# Side-chain replacements in a minibinder against a Dietzia DUF4352 protein

The site on this DUF4352 domain-containing protein from Dietzia posed a mixed chemical problem. Aspartates and polar loops lay among leucine, methionine and tyrosine side chains, so a binder had to cover nonpolar surface while leaving charged and polar groups with partners. All structures and binding effects described here were computed, and none was measured.

Target sequence: MSAGEMIEQPAGKGGLIGCTGRDDCDLEFDVNSVSRHSCDSHSPEGDYELVRVEIEARARQEIAYPDALDVFNLGSWSALTDDGYTLRSLDVTANCPGSDYSLLMYGINAGEKVRNTIDFVVPTNVAKLQLQPAALDGGGWNWNITD

Starting 64-residue minibinder: MKRMSAKELRKARITFKKEMAELEAENPEVELTMDDKLEIYKEFLDSGLPLETVYFLVVERKNQ

This is the structural model for those sequences.
């Protein structure tokens, strides 16, 4: 796998993973929104805020690349600050209503179609949320955080 | 935390799923929320320590 490329994506766009041909991919996903969020159940301290990600993923029944099923692992996510620093090892919270974190800890099963809503706890100077699966060797996707 | 390979991340998730089930069965008096389990998983990935070590560190911290 060559050195990766980061692809800036608008809201509602995602990616394809584990492709053996143009229309022959193990996993397709969309990130429907990446937005600043608040809820009464969790109030981050200090210079931190919640960023809510809404994601849909669908895995085909027969998987050519098992690593494709793990791309949403918590360890694949990072953030980019407004001054260009990458923050890895992001905190998350399950305390806000509507959250579902199964993709982070358990992945997606072959033939499964899932929706997840994930709340990351990040510093307020974060500008972008990034998905950098290790299988893409430093490449991946990022999204601007909206209000 | 240093960047983990795809193989290392998959192994960590598999280990987490298996060993957390064992730890919960062995410690039924400990009640963990989903947020607690996320914290355990994050620290497991970050630290490189055995999952059992991280489990009890987080449990001890929550009992304060």
């Amino acid at each position: 796998m060559s050195a990766g490329e980061m692809i800036e994506q608008p809201a509602g766009k995602g990616g394809l993973i584990g492709c053996t041909g143009r229309d022959d991919c193990d996993l397709e996903f969309d990130v429907n929104s990446v937005s600043r969020h608040s809820c009464d159940s969790h109030s981050p301290e200090g210079d931190y805020e919640l960023v809510r990600v809404e994601i849909e993923a669908r895995a085909r029944q027969e998987i050519a690349y098992p690593d494709a099923l793990d791309v949403f692992n918590l360890g694949s996510w990072s953030a980019l600050t407004d001054d260009g620093y990458t923050l890895r090892s992001l905190d998350v919270t399950a305390n806000c209503p509507g959250s579902d974190y199964s993709l982070l800890m358990y992945g997606i099963n072959a033939g499964e179609k899932v929706r997840n809503t994930i709340d990351f706890v990040v510093p307020t100077n974060v500008a972008k949320l990034q998905l950098q699966p290790a299988a893409l060797d430093g490449g991946g996707w990022n999204w601007n955080i909206t209000d | 935390m240093k960047r983990m390979s795809a193989k290392e991340l998959r192994k960590a998730r598999i280990t987490f799923k298996k060993e957390m089930a064992e730890l919960e069965a062995e410690n039924p008096e400990v009640e963990l929320t989903m947020d607690d389990k996320l914290e355990i998983y994050k620290e497991f990935l970050d630290s490189g320590l055995p999952l059992e070590t991280v489990y009890f560190l987080v449990v001890e911290r929550k009992n304060q």

Residues numbered 66 or higher below belong to the target, and all others to the binder.

1. The predicted effect of S5→F/K42→N was negative, and the starting design was kept. Loop residue S5 had only grazed target A134, whereas K42, in helix 2, had lain along L74 and L90, hydrogen-bonded to S89 and formed a salt bridge with D91. The variant could not be placed reliably. Short, neutral asparagine probably could not fill lysine's role, though phenylalanine may have contributed.

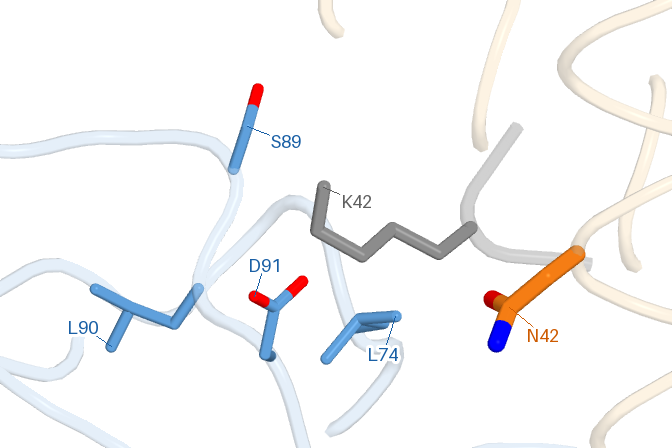
K42→N near target L74, S89, L90 and D91, with the old side chain gray, the new one orange and target residues blue. The close-ups each come from a single predicted structure, whose polar contacts are dashed; the discussion ignores those that don't recur across predictions.

2. L9→M, in helix 1, was predicted to be about neutral and was not adopted. Methionine kept leucine's contact with target G75 but lost N73, including a backbone hydrogen bond. The K42–S89 hydrogen bond and L45–L74 contact also disappeared, at no evident cost.

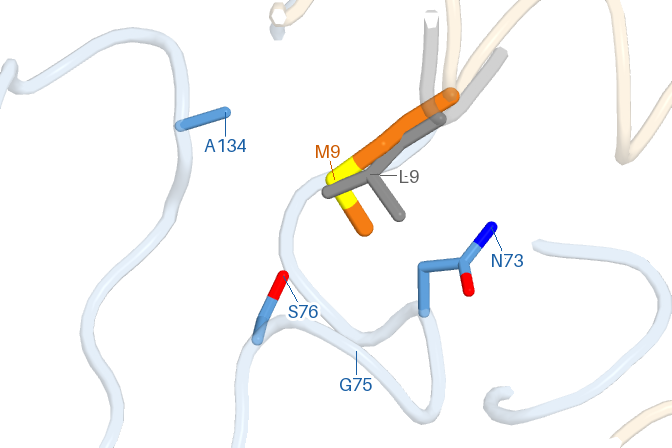
L9→M near target N73 and G75.

3. For R3→Y/R13→Q/F16→Y, the predicted effect was negative. Loop residue R3 had bonded to the target backbone at Q132 and P133. In helix 1, F16 had touched M105, and R13 had paired with D70 and bonded to the Y106 backbone. No dependable complex emerged, possibly because glutamine lacked arginine's charge, although no replacement was isolated.

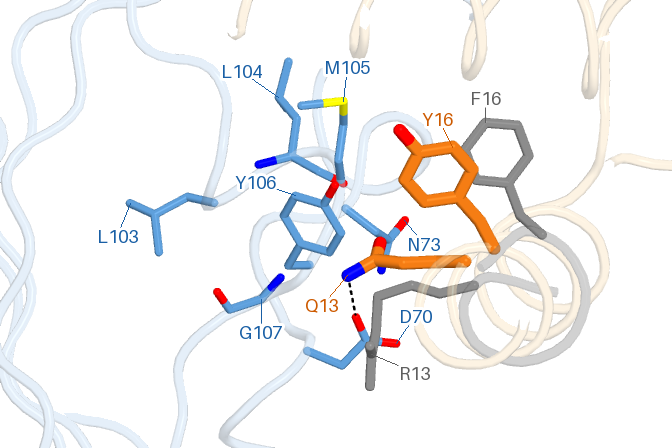
R13→Q/F16→Y near target D70, M105 and Y106.

4. L9→V/L38→R had a negative predicted effect. L9 had rested on target N73 and G75, and L38, in helix 2, against V92, Y101 and M105. The variant's binding mode was uncertain. A charge in that nonpolar patch was a plausible cause, as was valine's shorter reach.

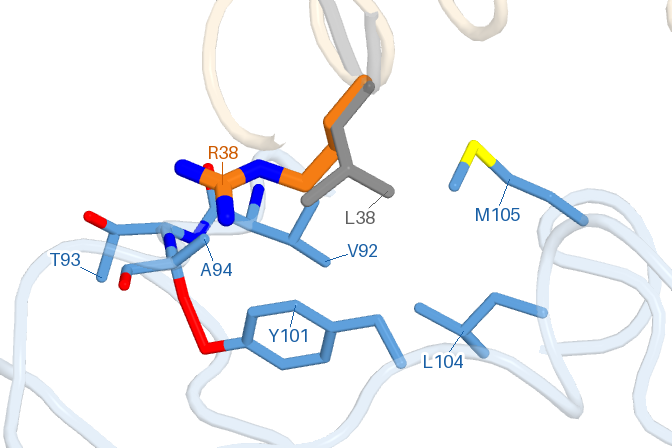
L38→R, overlaid on the earlier design's pose, near target V92, Y101 and M105.

5. With L38→I alone, the predicted effect was strongly positive, making this the best design so far. Isoleucine kept target Y101 and M105 and exchanged V92 for L74 and L104, while binder D35 gained hydrogen bonds to Y101. Branching closer to the backbone may have fitted this hydrophobic patch better.

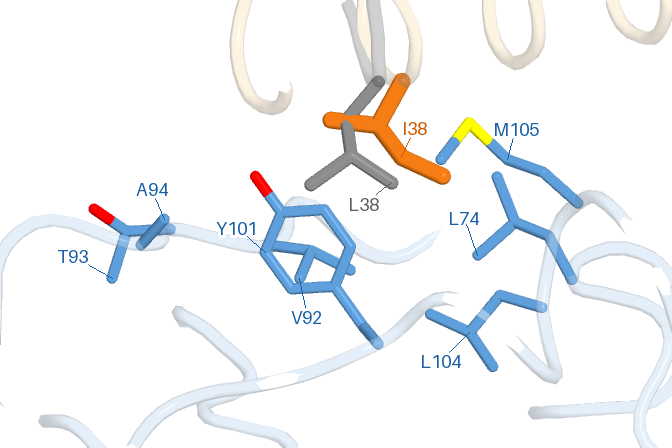
L38→I among target L74, V92, Y101, L104 and M105.

6. L9→H gave a negative predicted effect. Histidine retained leucine's contacts with target N73 and G75, including the backbone hydrogen bond, so these did not explain the result. A polar ring may have suited the spot less well than an aliphatic chain.

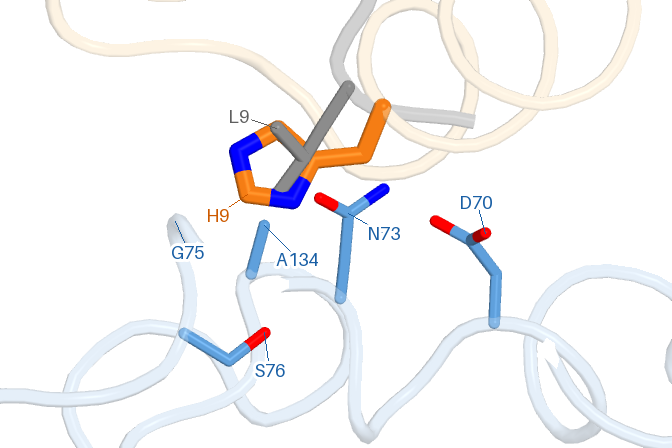
L9→H near target N73 and G75.

7. The predicted effect of K17→W, in helix 1, was negative. Tryptophan lay against target Y106, as lysine had, and its larger surface found no new partner. Small shifts at binder R10 offered no clear explanation.

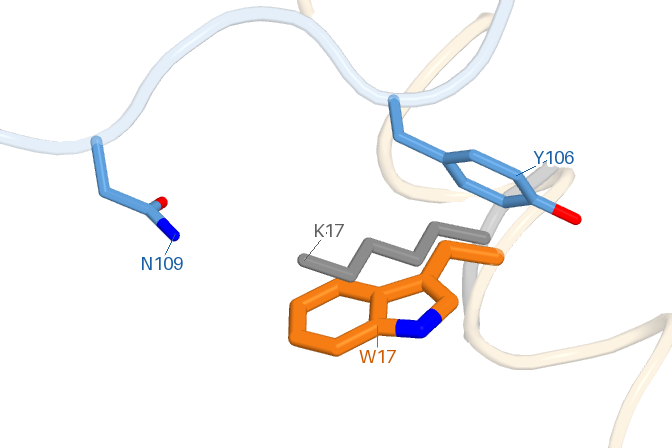
K17→W near target Y106 and N109.

8. R3→G/F16→Q/M34→H was strongly negative in predicted effect. R3 had sat beside the like-charged target R88, F16 against M105 and Y106, and M34, in helix 2, against Y101 and M105. No reliable arrangement was found. Making two hydrophobic positions polar probably hurt, but individual contributions were unresolved.

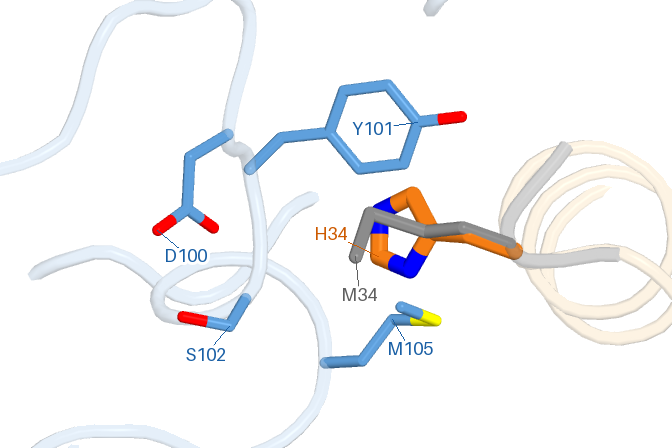
M34→H, overlaid on the earlier design's pose, near target Y101 and M105.

9. For R13→K, the predicted effect was strongly negative. Arginine had formed a salt bridge with target D70 and a hydrogen bond to the Y106 backbone while lying along M105 to G107. Lysine preserved the charge but yielded no trustworthy complex, suggesting that the broad guanidinium group was needed to engage both partners.

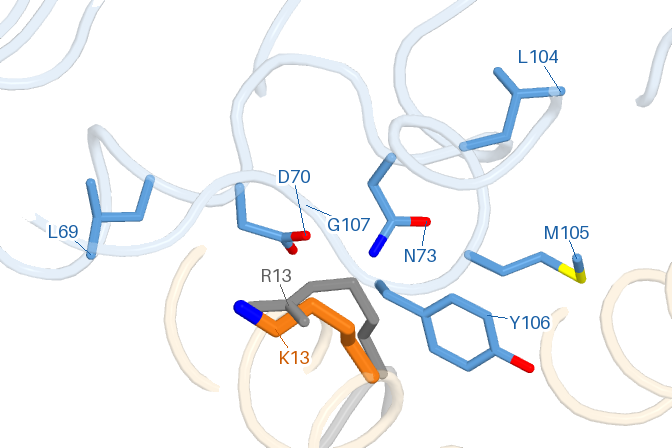
R13→K near target D70, M105, Y106 and G107.

10. A6→V, in helix 1, produced a large negative predicted effect. Alanine had nestled against target A134 and A135, and the valine variant could not be positioned with confidence. There was probably little room beyond a methyl group, and valine also favors helices less.

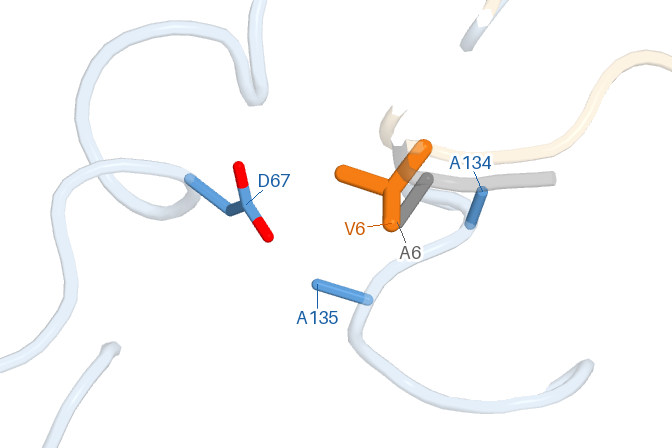
A6→V near target D67, A134 and A135.

11. The predicted effect of R10→E/R13→L/D46→T was strongly negative. R10 and R13, in helix 1, had paired with target D67 and D70, and D46, in helix 2, had hydrogen-bonded to S89. The variant had no dependable placement. Removing both positive charges and facing the aspartates with glutamate was the likeliest explanation.

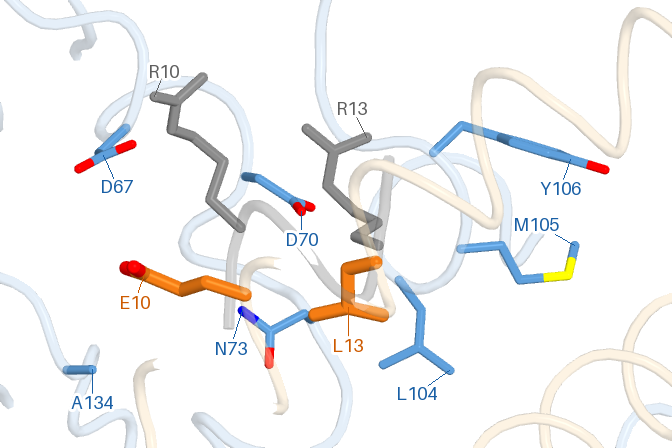
R10→E/R13→L near target D67, D70 and Y106.

12. M34→P/S47→T, both in helix 2, had a positive predicted effect and became the best design so far. Proline kept target Y101 but released M105, and binder D35 gained hydrogen bonds to T93 and N95 while losing a backbone bond to Y101. Position 47 made no lasting target contact before or after. Proline may have steadied the start of the helix, but neither replacement was tested alone.

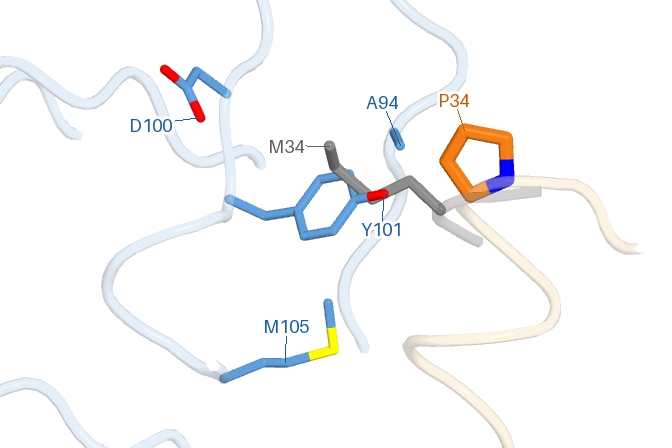
M34→P near target Y101 and M105.

13. A strongly negative effect was predicted for R10→K/P34→Q. Lysine kept the salt bridge to target D67 but lost P66 and D70. Glutamine added hydrogen bonds to D100 and the Y101 backbone, while binder A6 lost D67 and A135. The new bonds apparently did not offset a looser helix 1 fit or the loss of proline's rigidity.

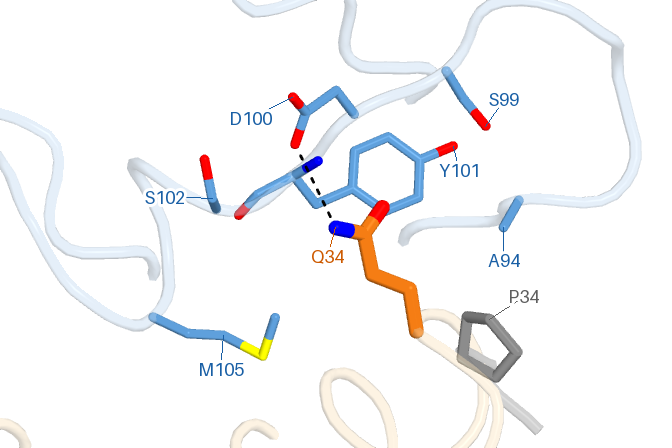
P34→Q near target D100 and Y101.

14. For R3→K/L9→M/K37→L, the predicted effect was positive, and the variant became the best design so far. K3 left the like-charged target R88 and brushed D137, M9 kept leucine's N73 and G75 contacts, and L37, in helix 2, skimmed Y101 as well as M105. Binder R10 gained a backbone hydrogen bond to D70, and I38 lost M105. Reduced repulsion may have helped, and L9→M had earlier been neutral, but the gain could not be assigned.

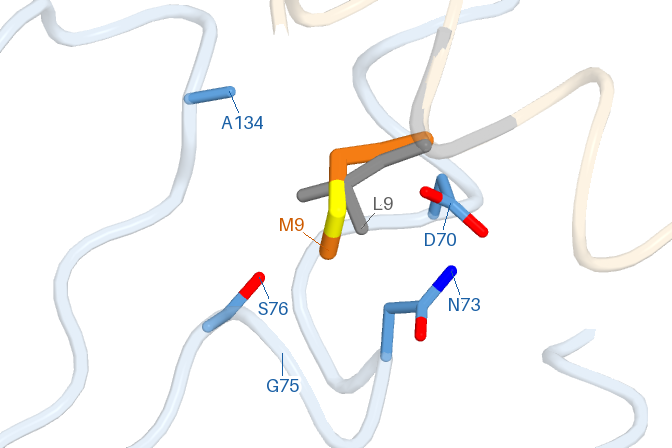
L9→M near target D70, N73 and G75.

15. Y41→M, in helix 2, had a strongly negative predicted effect. Tyrosine had hydrogen-bonded to target N73 and covered L74 and M105, whereas methionine kept only M105. The backbone hydrogen bonds of binder M9 and R10 also vanished, suggesting that the ring and its hydroxyl helped seat both helices.

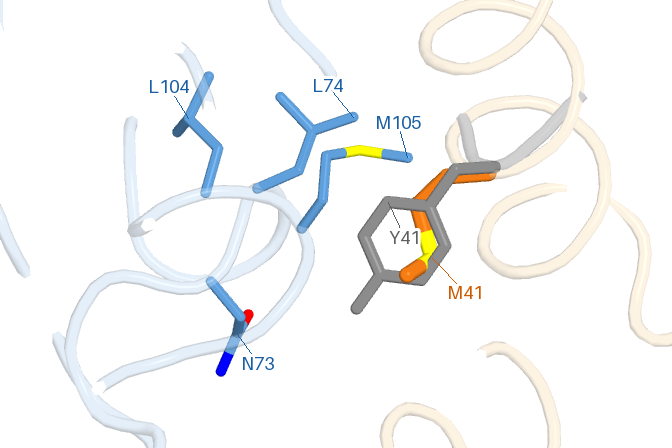
Y41→M near target N73, L74 and M105.

16. The predicted effect was strongly negative for R10→K/R13→L/F16→M. K10 retained only the salt bridge to target D67. L13 touched D70 and N73 but lost arginine's salt bridge and Y106 backbone bond, and M16 merely grazed M105. Binder M9 and Y41 lost their hydrogen bonds to N73. The result fitted a need for arginine at 13, without isolating it.

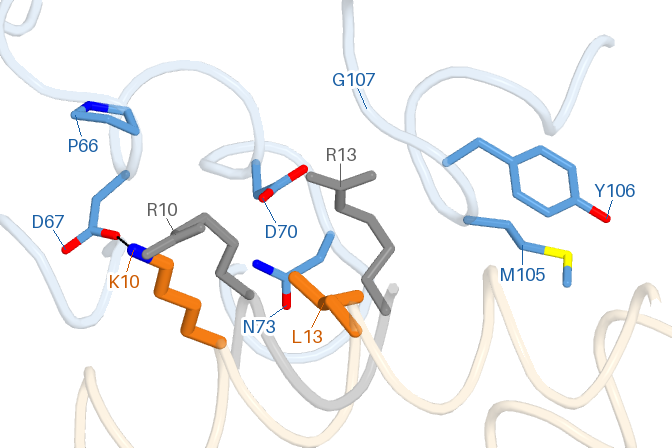
R10→K/R13→L near target P66, D67, D70 and Y106.

17. I38→M gave a negative predicted effect. Isoleucine by then touched target V92 and Y101, while methionine reached L74, Y101, L104 and M105. These were isoleucine's own partners in variant 5, so contacts alone did not explain the decline. Methionine's flexibility may have made it costlier to hold in place.

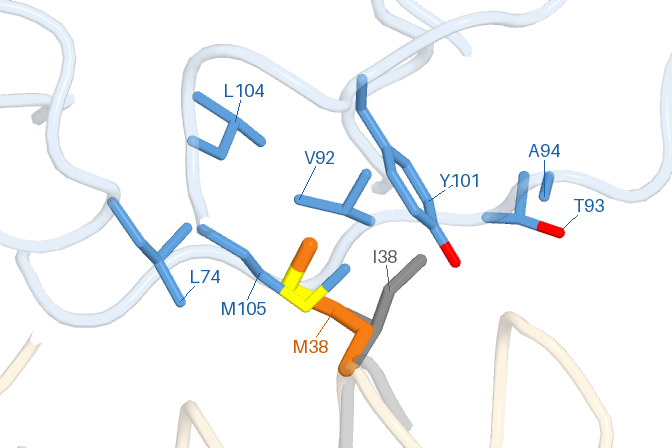
I38→M among target L74, V92, Y101, L104 and M105.

Variant 14 was the best overall, carrying R3→K/L9→M/M34→P/K37→L/L38→I/S47→T. Its predicted binding was far better than that of the start, and its interface was modelled with confidence.

Final sequence: MKKMSAKEMRKARITFKKEMAELEAENPEVELTPDDLIEIYKEFLDTGLPLETVYFLVVERKNQ

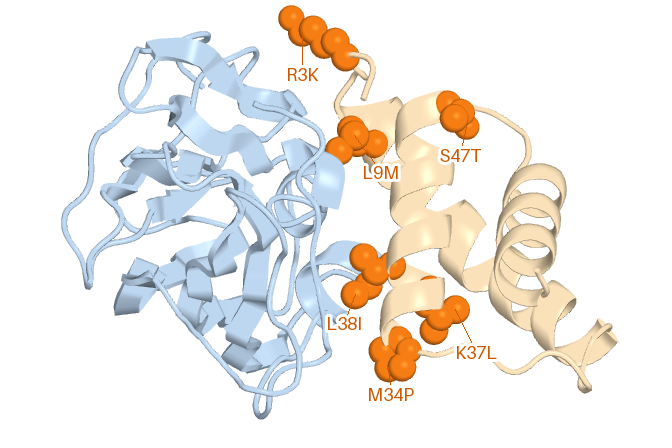
The final complex, with the target pale blue, the binder pale orange and side chains that differ from the start as orange spheres.

Against this target, the predictions favored three features most clearly: arginine at binder position 13 linking target D70 to the Y106 backbone, tyrosine at 41 spanning N73, L74 and M105, and isoleucine at 38 beside V92 and Y101. They also favored a small alanine at 6 against A134 and A135, and leucine or methionine at 9.

Support was less direct for R10 facing target D67, F16 against M105 and Y106, P34 against Y101, and K42 reaching S89 and D91, because these were changed only in combinations. D35 supplied hydrogen bonds to the target's T93–N95 loop but was never varied.

The predictions disfavored added bulk at 6 or 17, histidine at 9, lysine at 13 and methionine at 38 or 41, along with combinations that removed charges facing the target's aspartates or made hydrophobic positions polar. Side-chain shape appeared to matter beyond conserved charge or added contacts.